# Mutating a minibinder against a Rhizobium DUF982 protein

The target was a DUF982 domain-containing protein from Rhizobium.

Target sequence: MIQQNRAGFEPLVLVVPGEQTYRRVASLRQAAEALLIAWPSDDGEEYMDAVKTCFDAMQGKLTAVEARAAFVRAAVEAGLPIIAMVASAGEIDSRGPERRFRR

Starting binder sequence: MLDEAFKELAEEVEEEYKELVEILKAGGFRYYRRPDGSEDERREAEEIYKKYGRVIRKLKRLLRYLL

Here is the predicted structure of the unmutated complex.
Amino acid sequence: MIQQNRAGFEPLVLVVPGEQTYRRVASLRQAAEALLIAWPSDDGEEYMDAVKTCFDAMQGKLTAVEARAAFVRAAVEAGLPIIAMVASAGEIDSRGPERRFRR
Amino acid sequence: MLDEAFKELAEEVEEEYKELVEILKAGGFRYYRRPDGSEDERREAEEIYKKYGRVIRKLKRLLRYLL
């Protein structure tokens, strides 16, 4: 099976408030590193799915697009802001982070 | 030989992961979150907690190996 883990990961910037650090995530490797190093806890259901999905994608069993989607869900679950850079007529997230619910 | 140990761990984790997902879909999360349950319910929640901990730790080890 042809490996596609190097392509199709649109760049993100992960905001890690506790570290006052921005982490560029533009590949499966960088997403995996962020999940292992930057996450505030490892007890989330979306976190587990993202770790599993990145693992599968690095082996070519899933696409980088699928892994990126799982990564975003895990970041939302953990309360980590994500900034996506997309040049389009409509910005990806022009409404800001106050769309969060918390419960 | 090292590749064989990795493959064995990956297969083991795949099965454990699938089982855990089924438990969580069946409402295992609900038991996990209720501190006022019976002693049996609290024991069941602790076992789900332990299983989750084993699975996530193994998954992180597998992921780290690929880096």

All structures and binding effects described here were inferred by computation, and none was measured.

## 1. Y52R/G53V

Computed binding went up with Y52R/G53V, in the binder's second helix. Y52 had hydrogen-bonded to the backbone of target D42 and G44 and leaned on M48. R52 kept the M48 contact, bonded to the D43 backbone and formed a salt bridge with E45, while V53 only grazed D43. Binder Y49 also gained a hydrogen bond to target D43, and binder V55 reached M48. A positive charge plausibly suited this acidic patch, although the two mutations were not separated. This mutant became the template, the design on which further mutations were made.

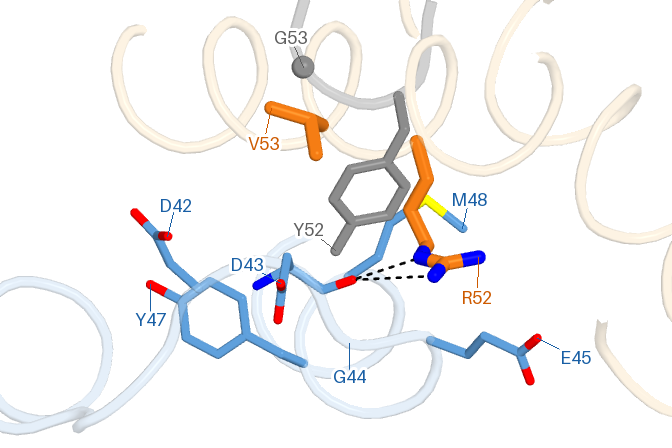
Y52R/G53V beside target residues D42 to E45, Y47 and M48, with old side chains in gray, new ones in orange and the target's in blue. Dashes in these pictures mark polar contacts in a single prediction; the description keeps to bonds found in a majority of the models.

## 2. L66W/L67Y

The L66W/L67Y mutant, altered at the binder's C-terminus, ranked worse than the template. W66 retained the leucine's contacts with target F55 and M58 and added Q59. Y67 kept the backbone hydrogen bond to target R29 and extended to L36. The added contacts did not explain the decline, though the rings may have been awkwardly large here. Both leucines stayed.

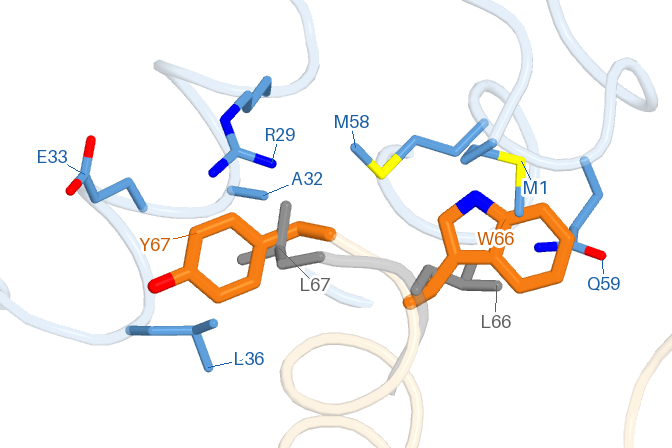
L66W/L67Y with target R29, A32, E33, L36, M58 and Q59.

## 3. L63I/L67V

Predicted binding was essentially unchanged by L63I/L67V. Binder L63, late in helix 2, had rested on a hydrophobic patch formed by target A32, L36, V51 and F55, and isoleucine reached all but A32. V67 touched only target E33, losing R29, A32 and M58. That such losses cost so little suggested that the terminal residue contributed modestly. The template was kept.

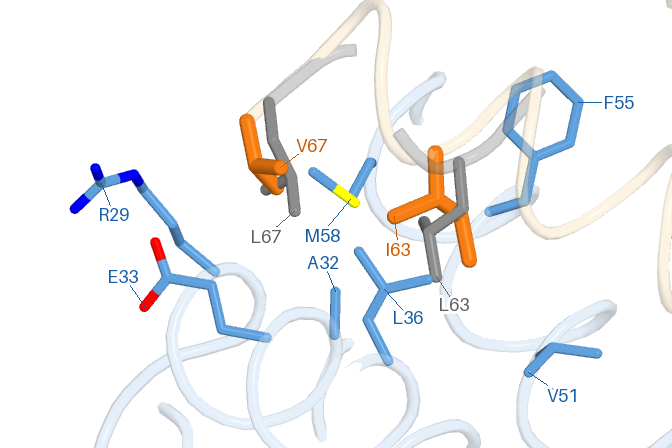
L63I/L67V with target R29, A32, E33, L36, V51, F55 and M58.

## 4. R52E/L63F

With R52E/L63F, computed binding went down sharply. Binder E52 lost the arginine's salt bridge to target E45 and its contacts with D43 and M48, holding on only at G44. F63 covered the leucine's patch and also reached target C54 and M58. Placing a negative charge beside target D42, D43 and E45 seemed the likelier cause, but the phenylalanine could not be cleared. Neither mutation was adopted.

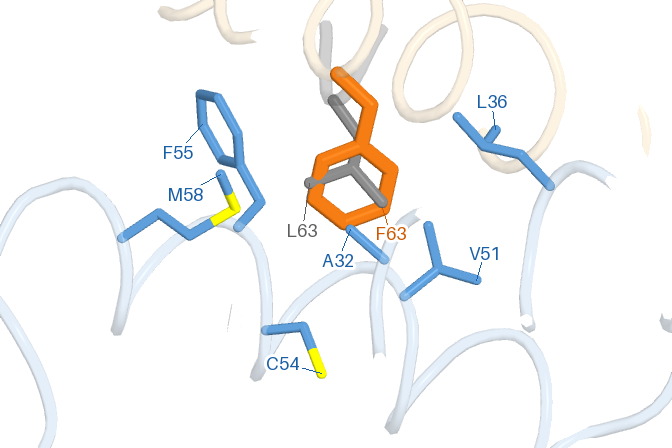
L63F among target A32, L36, V51, C54, F55 and M58.

## 5. L24Q/I56V

L24Q/I56V ranked about level with the template, which stayed in place. In binder helix 1, Q24 lay against target E45 as the leucine had. In helix 2, the shorter V56 gave up target D43 but retained D42, Y47 and M48. Keeping a branched hydrophobic group against Y47 and M48 was apparently enough.

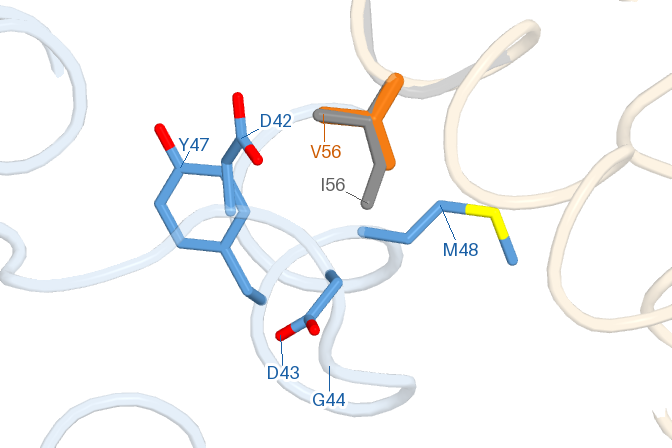
I56V beside target D42, D43, G44, Y47 and M48.

## 6. L59F/R64M

The predicted effect of L59F/R64M, both in binder helix 2, was negative. F59 added target F55 to the leucine's contacts with V51 and K52, and M64 touched target L36 just as the arginine had. Binder L24 lost touch with target E45. These changes offered no clear explanation; crowding by the ring and loss of positive charge near an acidic surface were both possible. The mutant was set aside.

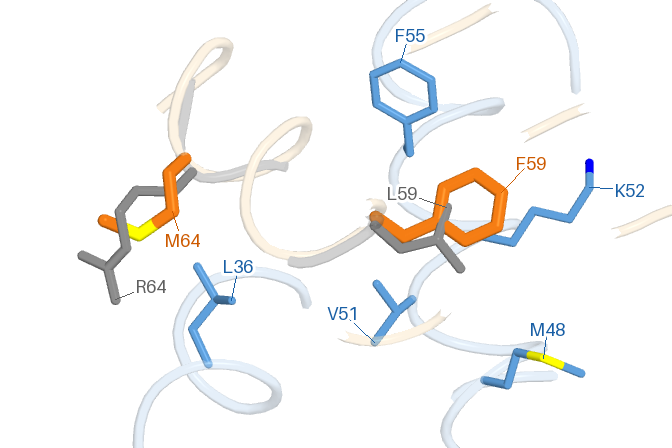
L59F/R64M with target L36, M48, V51, K52 and F55.

## 7. L59E/L63G

L59E/L63G ranked far worse, and no reliable binding arrangement was predicted for it. In the template, binder L59 lay against target V51 and K52, and L63 covered the neighboring hydrophobic patch. Glutamate would bring charge close to V51, while glycine would leave the patch bare and could loosen the helix. Either might have undone the interface, and both leucines were retained.

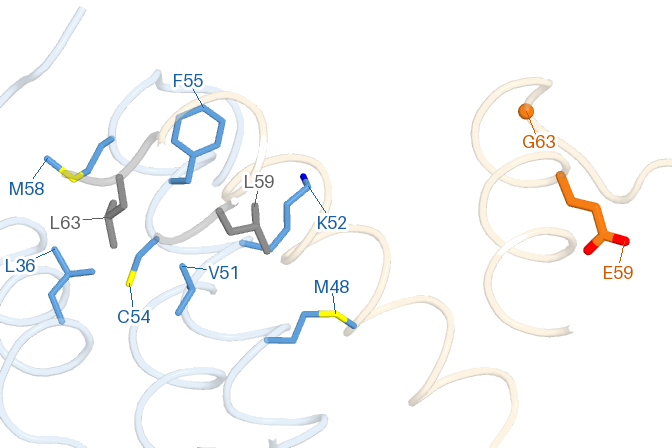
L59E/L63G laid onto the template's pose, near target L36, V51, K52 and F55.

## 8. Y49Q/L63A

Predicted binding was reduced for Y49Q/L63A. Binder Y49, in helix 2, had hydrogen-bonded to target D43, whereas Q49 made no lasting contact. A63 merely brushed target L36, V51, F55 and M58, and binder L24, R52 and L59 each lost some contact. Alanine was probably too small for the hydrophobic patch, though the missing D43 bond may have shared the blame. The template stood.

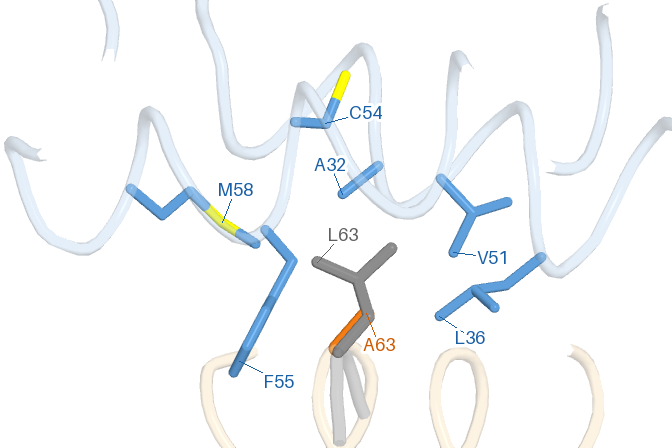
L63A facing target A32, L36, V51, C54, F55 and M58.

## 9. K60I/L63R

Computed binding went down steeply for K60I/L63R, and the binder could not be placed on the target with any certainty. Binder K60, in helix 2, had lain along target L36 and formed a salt bridge with D42, which isoleucine cannot do. Arginine at 63 would push a charge into the hydrophobic patch. The pair thus appeared to mismatch the chemistry at both sites, and it was discarded.

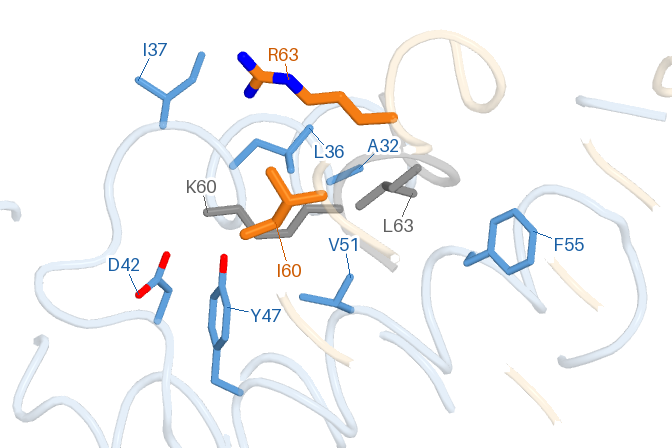
K60I/L63R laid onto the template's pose, near target A32, L36, D42, Y47, V51 and F55.

## 10. Y49R/I56V

Y49R/I56V left predicted binding about where it was. Binder R49 replaced the tyrosine's hydrogen bond to target D43 with a salt bridge, and V56 again kept D42, Y47 and M48. Binder R57 gained a salt bridge with target D42, while L24 and L59 lost contact with target E45 and V51, respectively. The extra charge pairing brought no net benefit, so the template was unchanged.

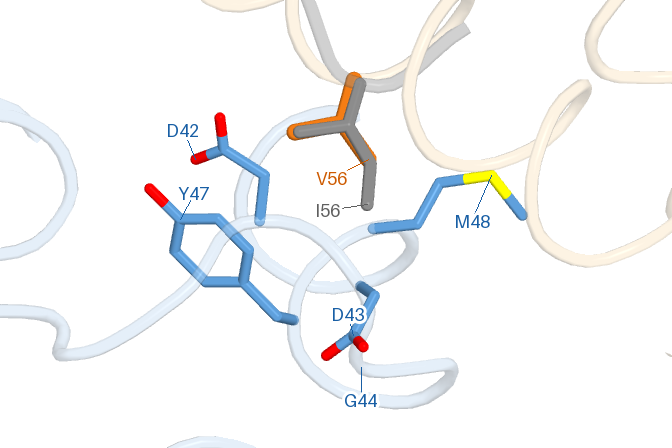
I56V next to target D42, D43, G44, Y47 and M48.

## 11. L24Q/E39P

Predicted binding was improved by L24Q/E39P. Binder Q24 kept the leucine's contact with target E45, and position 39, in the loop between the binder's helices, had no sustained target contact before or after. Binder I56 lost target D42, so the contacts did not account for the gain. Since L24Q had been neutral alongside I56V, proline was the likelier contributor, perhaps by stiffening the loop or removing a negative charge, but it was not tested alone. Both mutations entered the template.

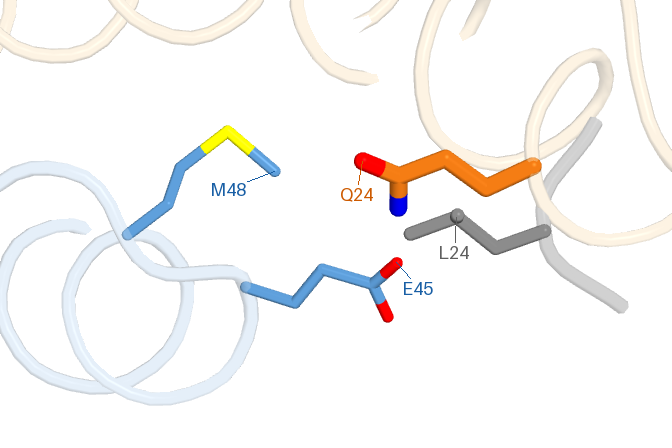
L24Q beside target E45 and M48.

## 12. E15R/L20V

E15R/L20V, in binder helix 1, made no appreciable difference to computed binding. Neither glutamate nor arginine at 15 engaged the target steadily, and V20 still touched target M48 as the leucine had. Binder L63 slipped away from target C54. A smaller hydrophobic residue seemed adequate at 20, but the mutant was not carried forward.

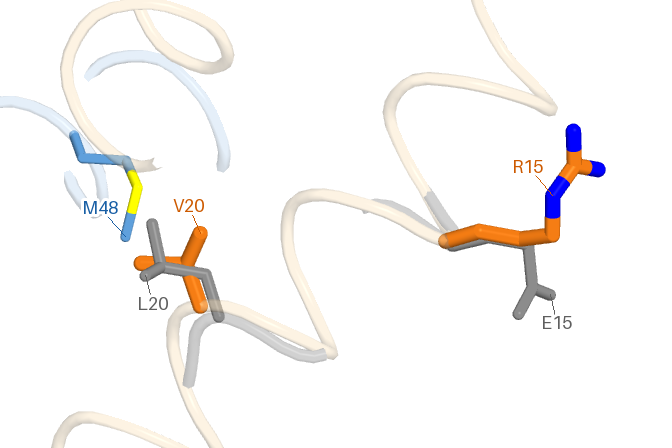
E15R/L20V, with target M48.

## 13. Y17F/R52Q

The Y17F/R52Q mutant ranked worse. Binder Y17, in helix 1, had rested against target M48 and K52 and hydrogen-bonded to D49; F17 preserved the packing but lacked the hydroxyl for that bond. Q52 kept the bond to the target D43 backbone and the M48 contact, but lost G44 and E45. The missing hydroxyl, the missing charge or both could have been responsible. Y17 and R52 stayed.

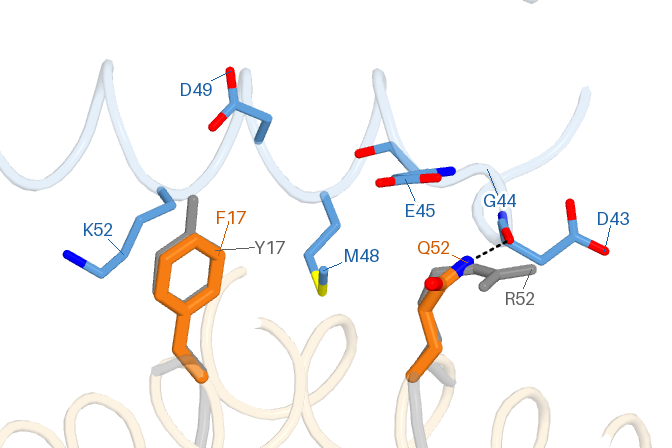
Y17F/R52Q with target D43, G44, E45, M48, D49 and K52.

## 14. F6M/L59I

The predicted effect of F6M/L59I was neutral, and the template was retained. Near the binder's N-terminus, M6 lost the phenylalanine's contact with target F55. I59 touched target V51 as well as K52, and binder V13 also reached K52, while L63 and L67 lost target C54 and M58, respectively. Either F6 mattered little or the new contacts offset its loss.

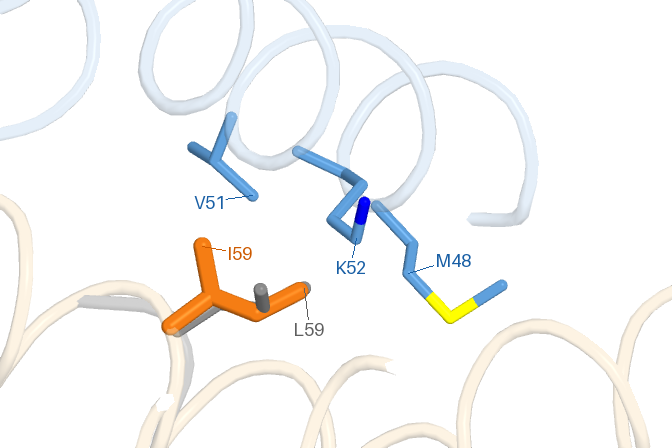
L59I beside target M48, V51 and K52.

## 15. Y49H/V53I

Computed binding held steady with Y49H/V53I. Binder H49 preserved the hydrogen bond to target D43, though without the tyrosine's packing, and I53 skimmed D43 as lightly as valine had. Together with the Y49R mutant, this suggested that several side chains able to donate a hydrogen bond could serve at 49. Neither mutation was kept.

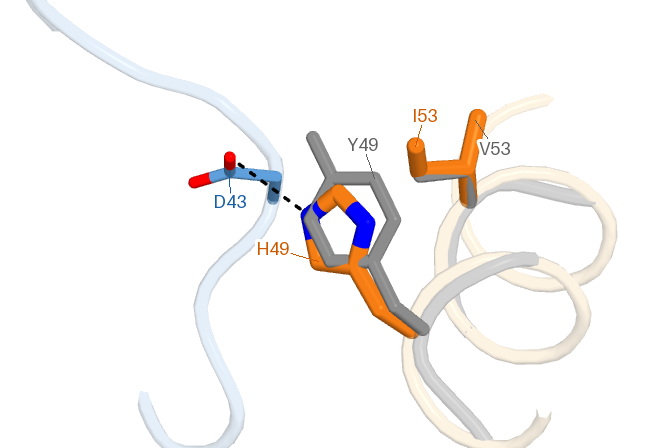
Y49H/V53I near target D43.

## 16. Y49H/R52M

For Y49H/R52M, predicted binding was reduced. Binder M52 lay along target D43, G44 and E45, but lost the arginine's backbone hydrogen bond and its M48 contact. H49 now hardly reached D43, and binder V55 lost target M48. Because Y49H had been tolerated in the previous mutant, the uncharged methionine was the more probable cause. The template did not change.

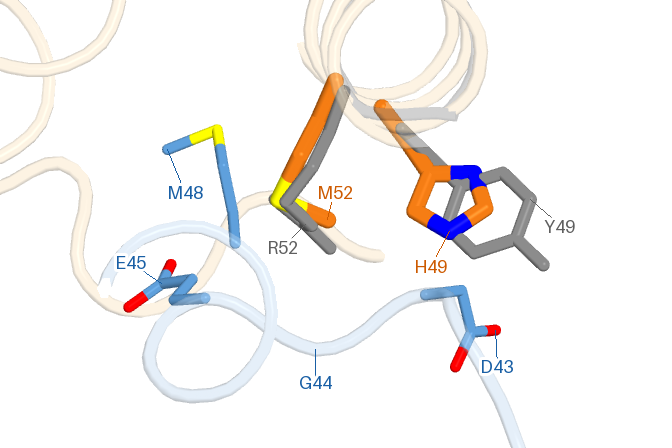
Y49H/R52M with target D43, G44, E45 and M48.

## 17. L20H/R52P

L20H/R52P had a negative predicted effect. Binder H20 kept the leucine's contact with target M48 and gained a hydrogen bond to E45. P52, however, retained only a faint touch on M48, and binder Y49 and I56 both lost target D43. Proline may have distorted helix 2 as well as removing the charge, masking any benefit from the histidine. The mutant was dropped.

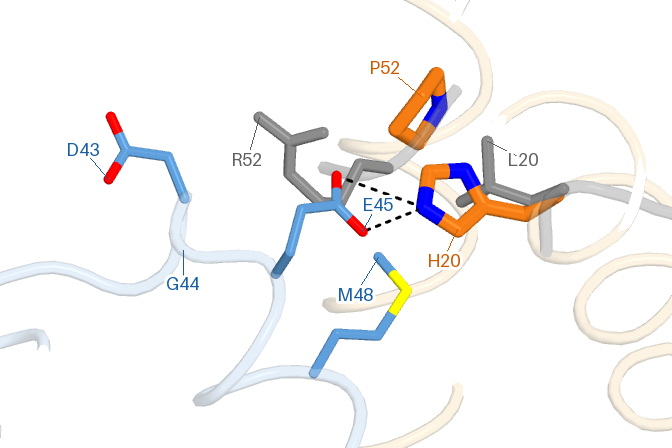
L20H/R52P with target D43, G44, E45 and M48.

## 18. E14D/L63Y

E14D/L63Y ranked about the same as the template and did not replace it. In binder helix 1, D14 kept the salt bridge with target K52 and remained near the like-charged D56. Y63 covered most of the leucine's patch, losing target C54 but hydrogen-bonding to the backbone of V51 and F55. The patch could apparently accept a ring, which pointed further toward R52E as the main problem in mutant 4.

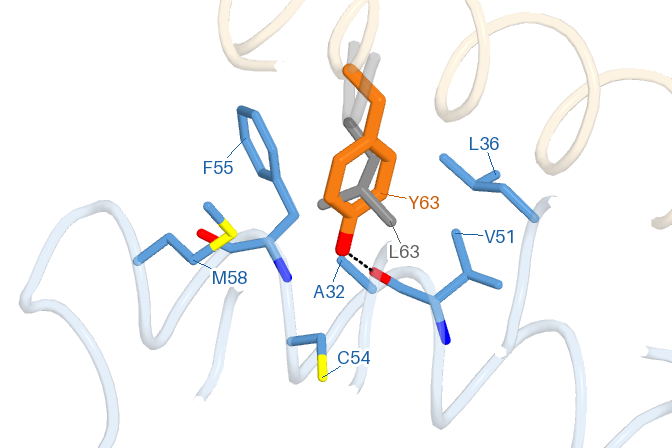
L63Y among target A32, L36, V51, C54, F55 and M58.

## What the target wants from a binder

The best design was mutant 11, carrying L24Q/E39P/Y52R/G53V. It ranked far better than the starting binder, and its interface was predicted with confidence.

Final binder sequence: MLDEAFKELAEEVEEEYKELVEIQKAGGFRYYRRPDGSPDERREAEEIYKKRVRVIRKLKRLLRYLL

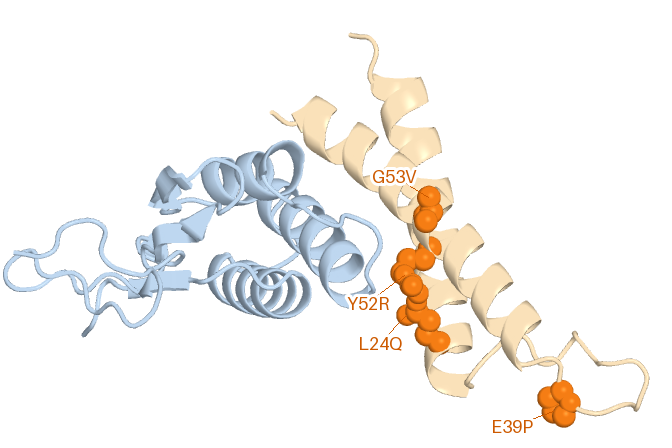
The final complex, with the target in pale blue, the binder in pale orange and side chains that differ from the start as orange spheres.

The predictions favored a sizeable, uncharged side chain at binder 63, covering target A32, L36, V51 and F55. Leucine, isoleucine and tyrosine all served, whereas mutants with alanine, glycine or arginine ranked worse or far worse. Aliphatic residues suited the supporting positions: leucine or valine at 20 and isoleucine or valine at 56, both against target M48, and leucine or isoleucine at 59, against target K52.

At the target's acidic D42 to E45 stretch, the predictions favored positive charge and hydrogen-bond donors. Arginine was preferred at binder 52, and every mutant replacing it lost ground, most severely the one with glutamate. Tyrosine, histidine or arginine could engage target D43 from binder 49. Binder K60 and Y17, partners of target D42 and D49, looked worth keeping, as did P39 in the loop, although none was tested alone.

Extra contacts did not by themselves improve predicted binding, as the mutants with rings at 59 or at 66 and 67 showed. Because all mutations came in pairs, each preference remained an inference. The clearest things to avoid were a gap or a charge over the hydrophobic patch and a negative charge facing the acidic stretch.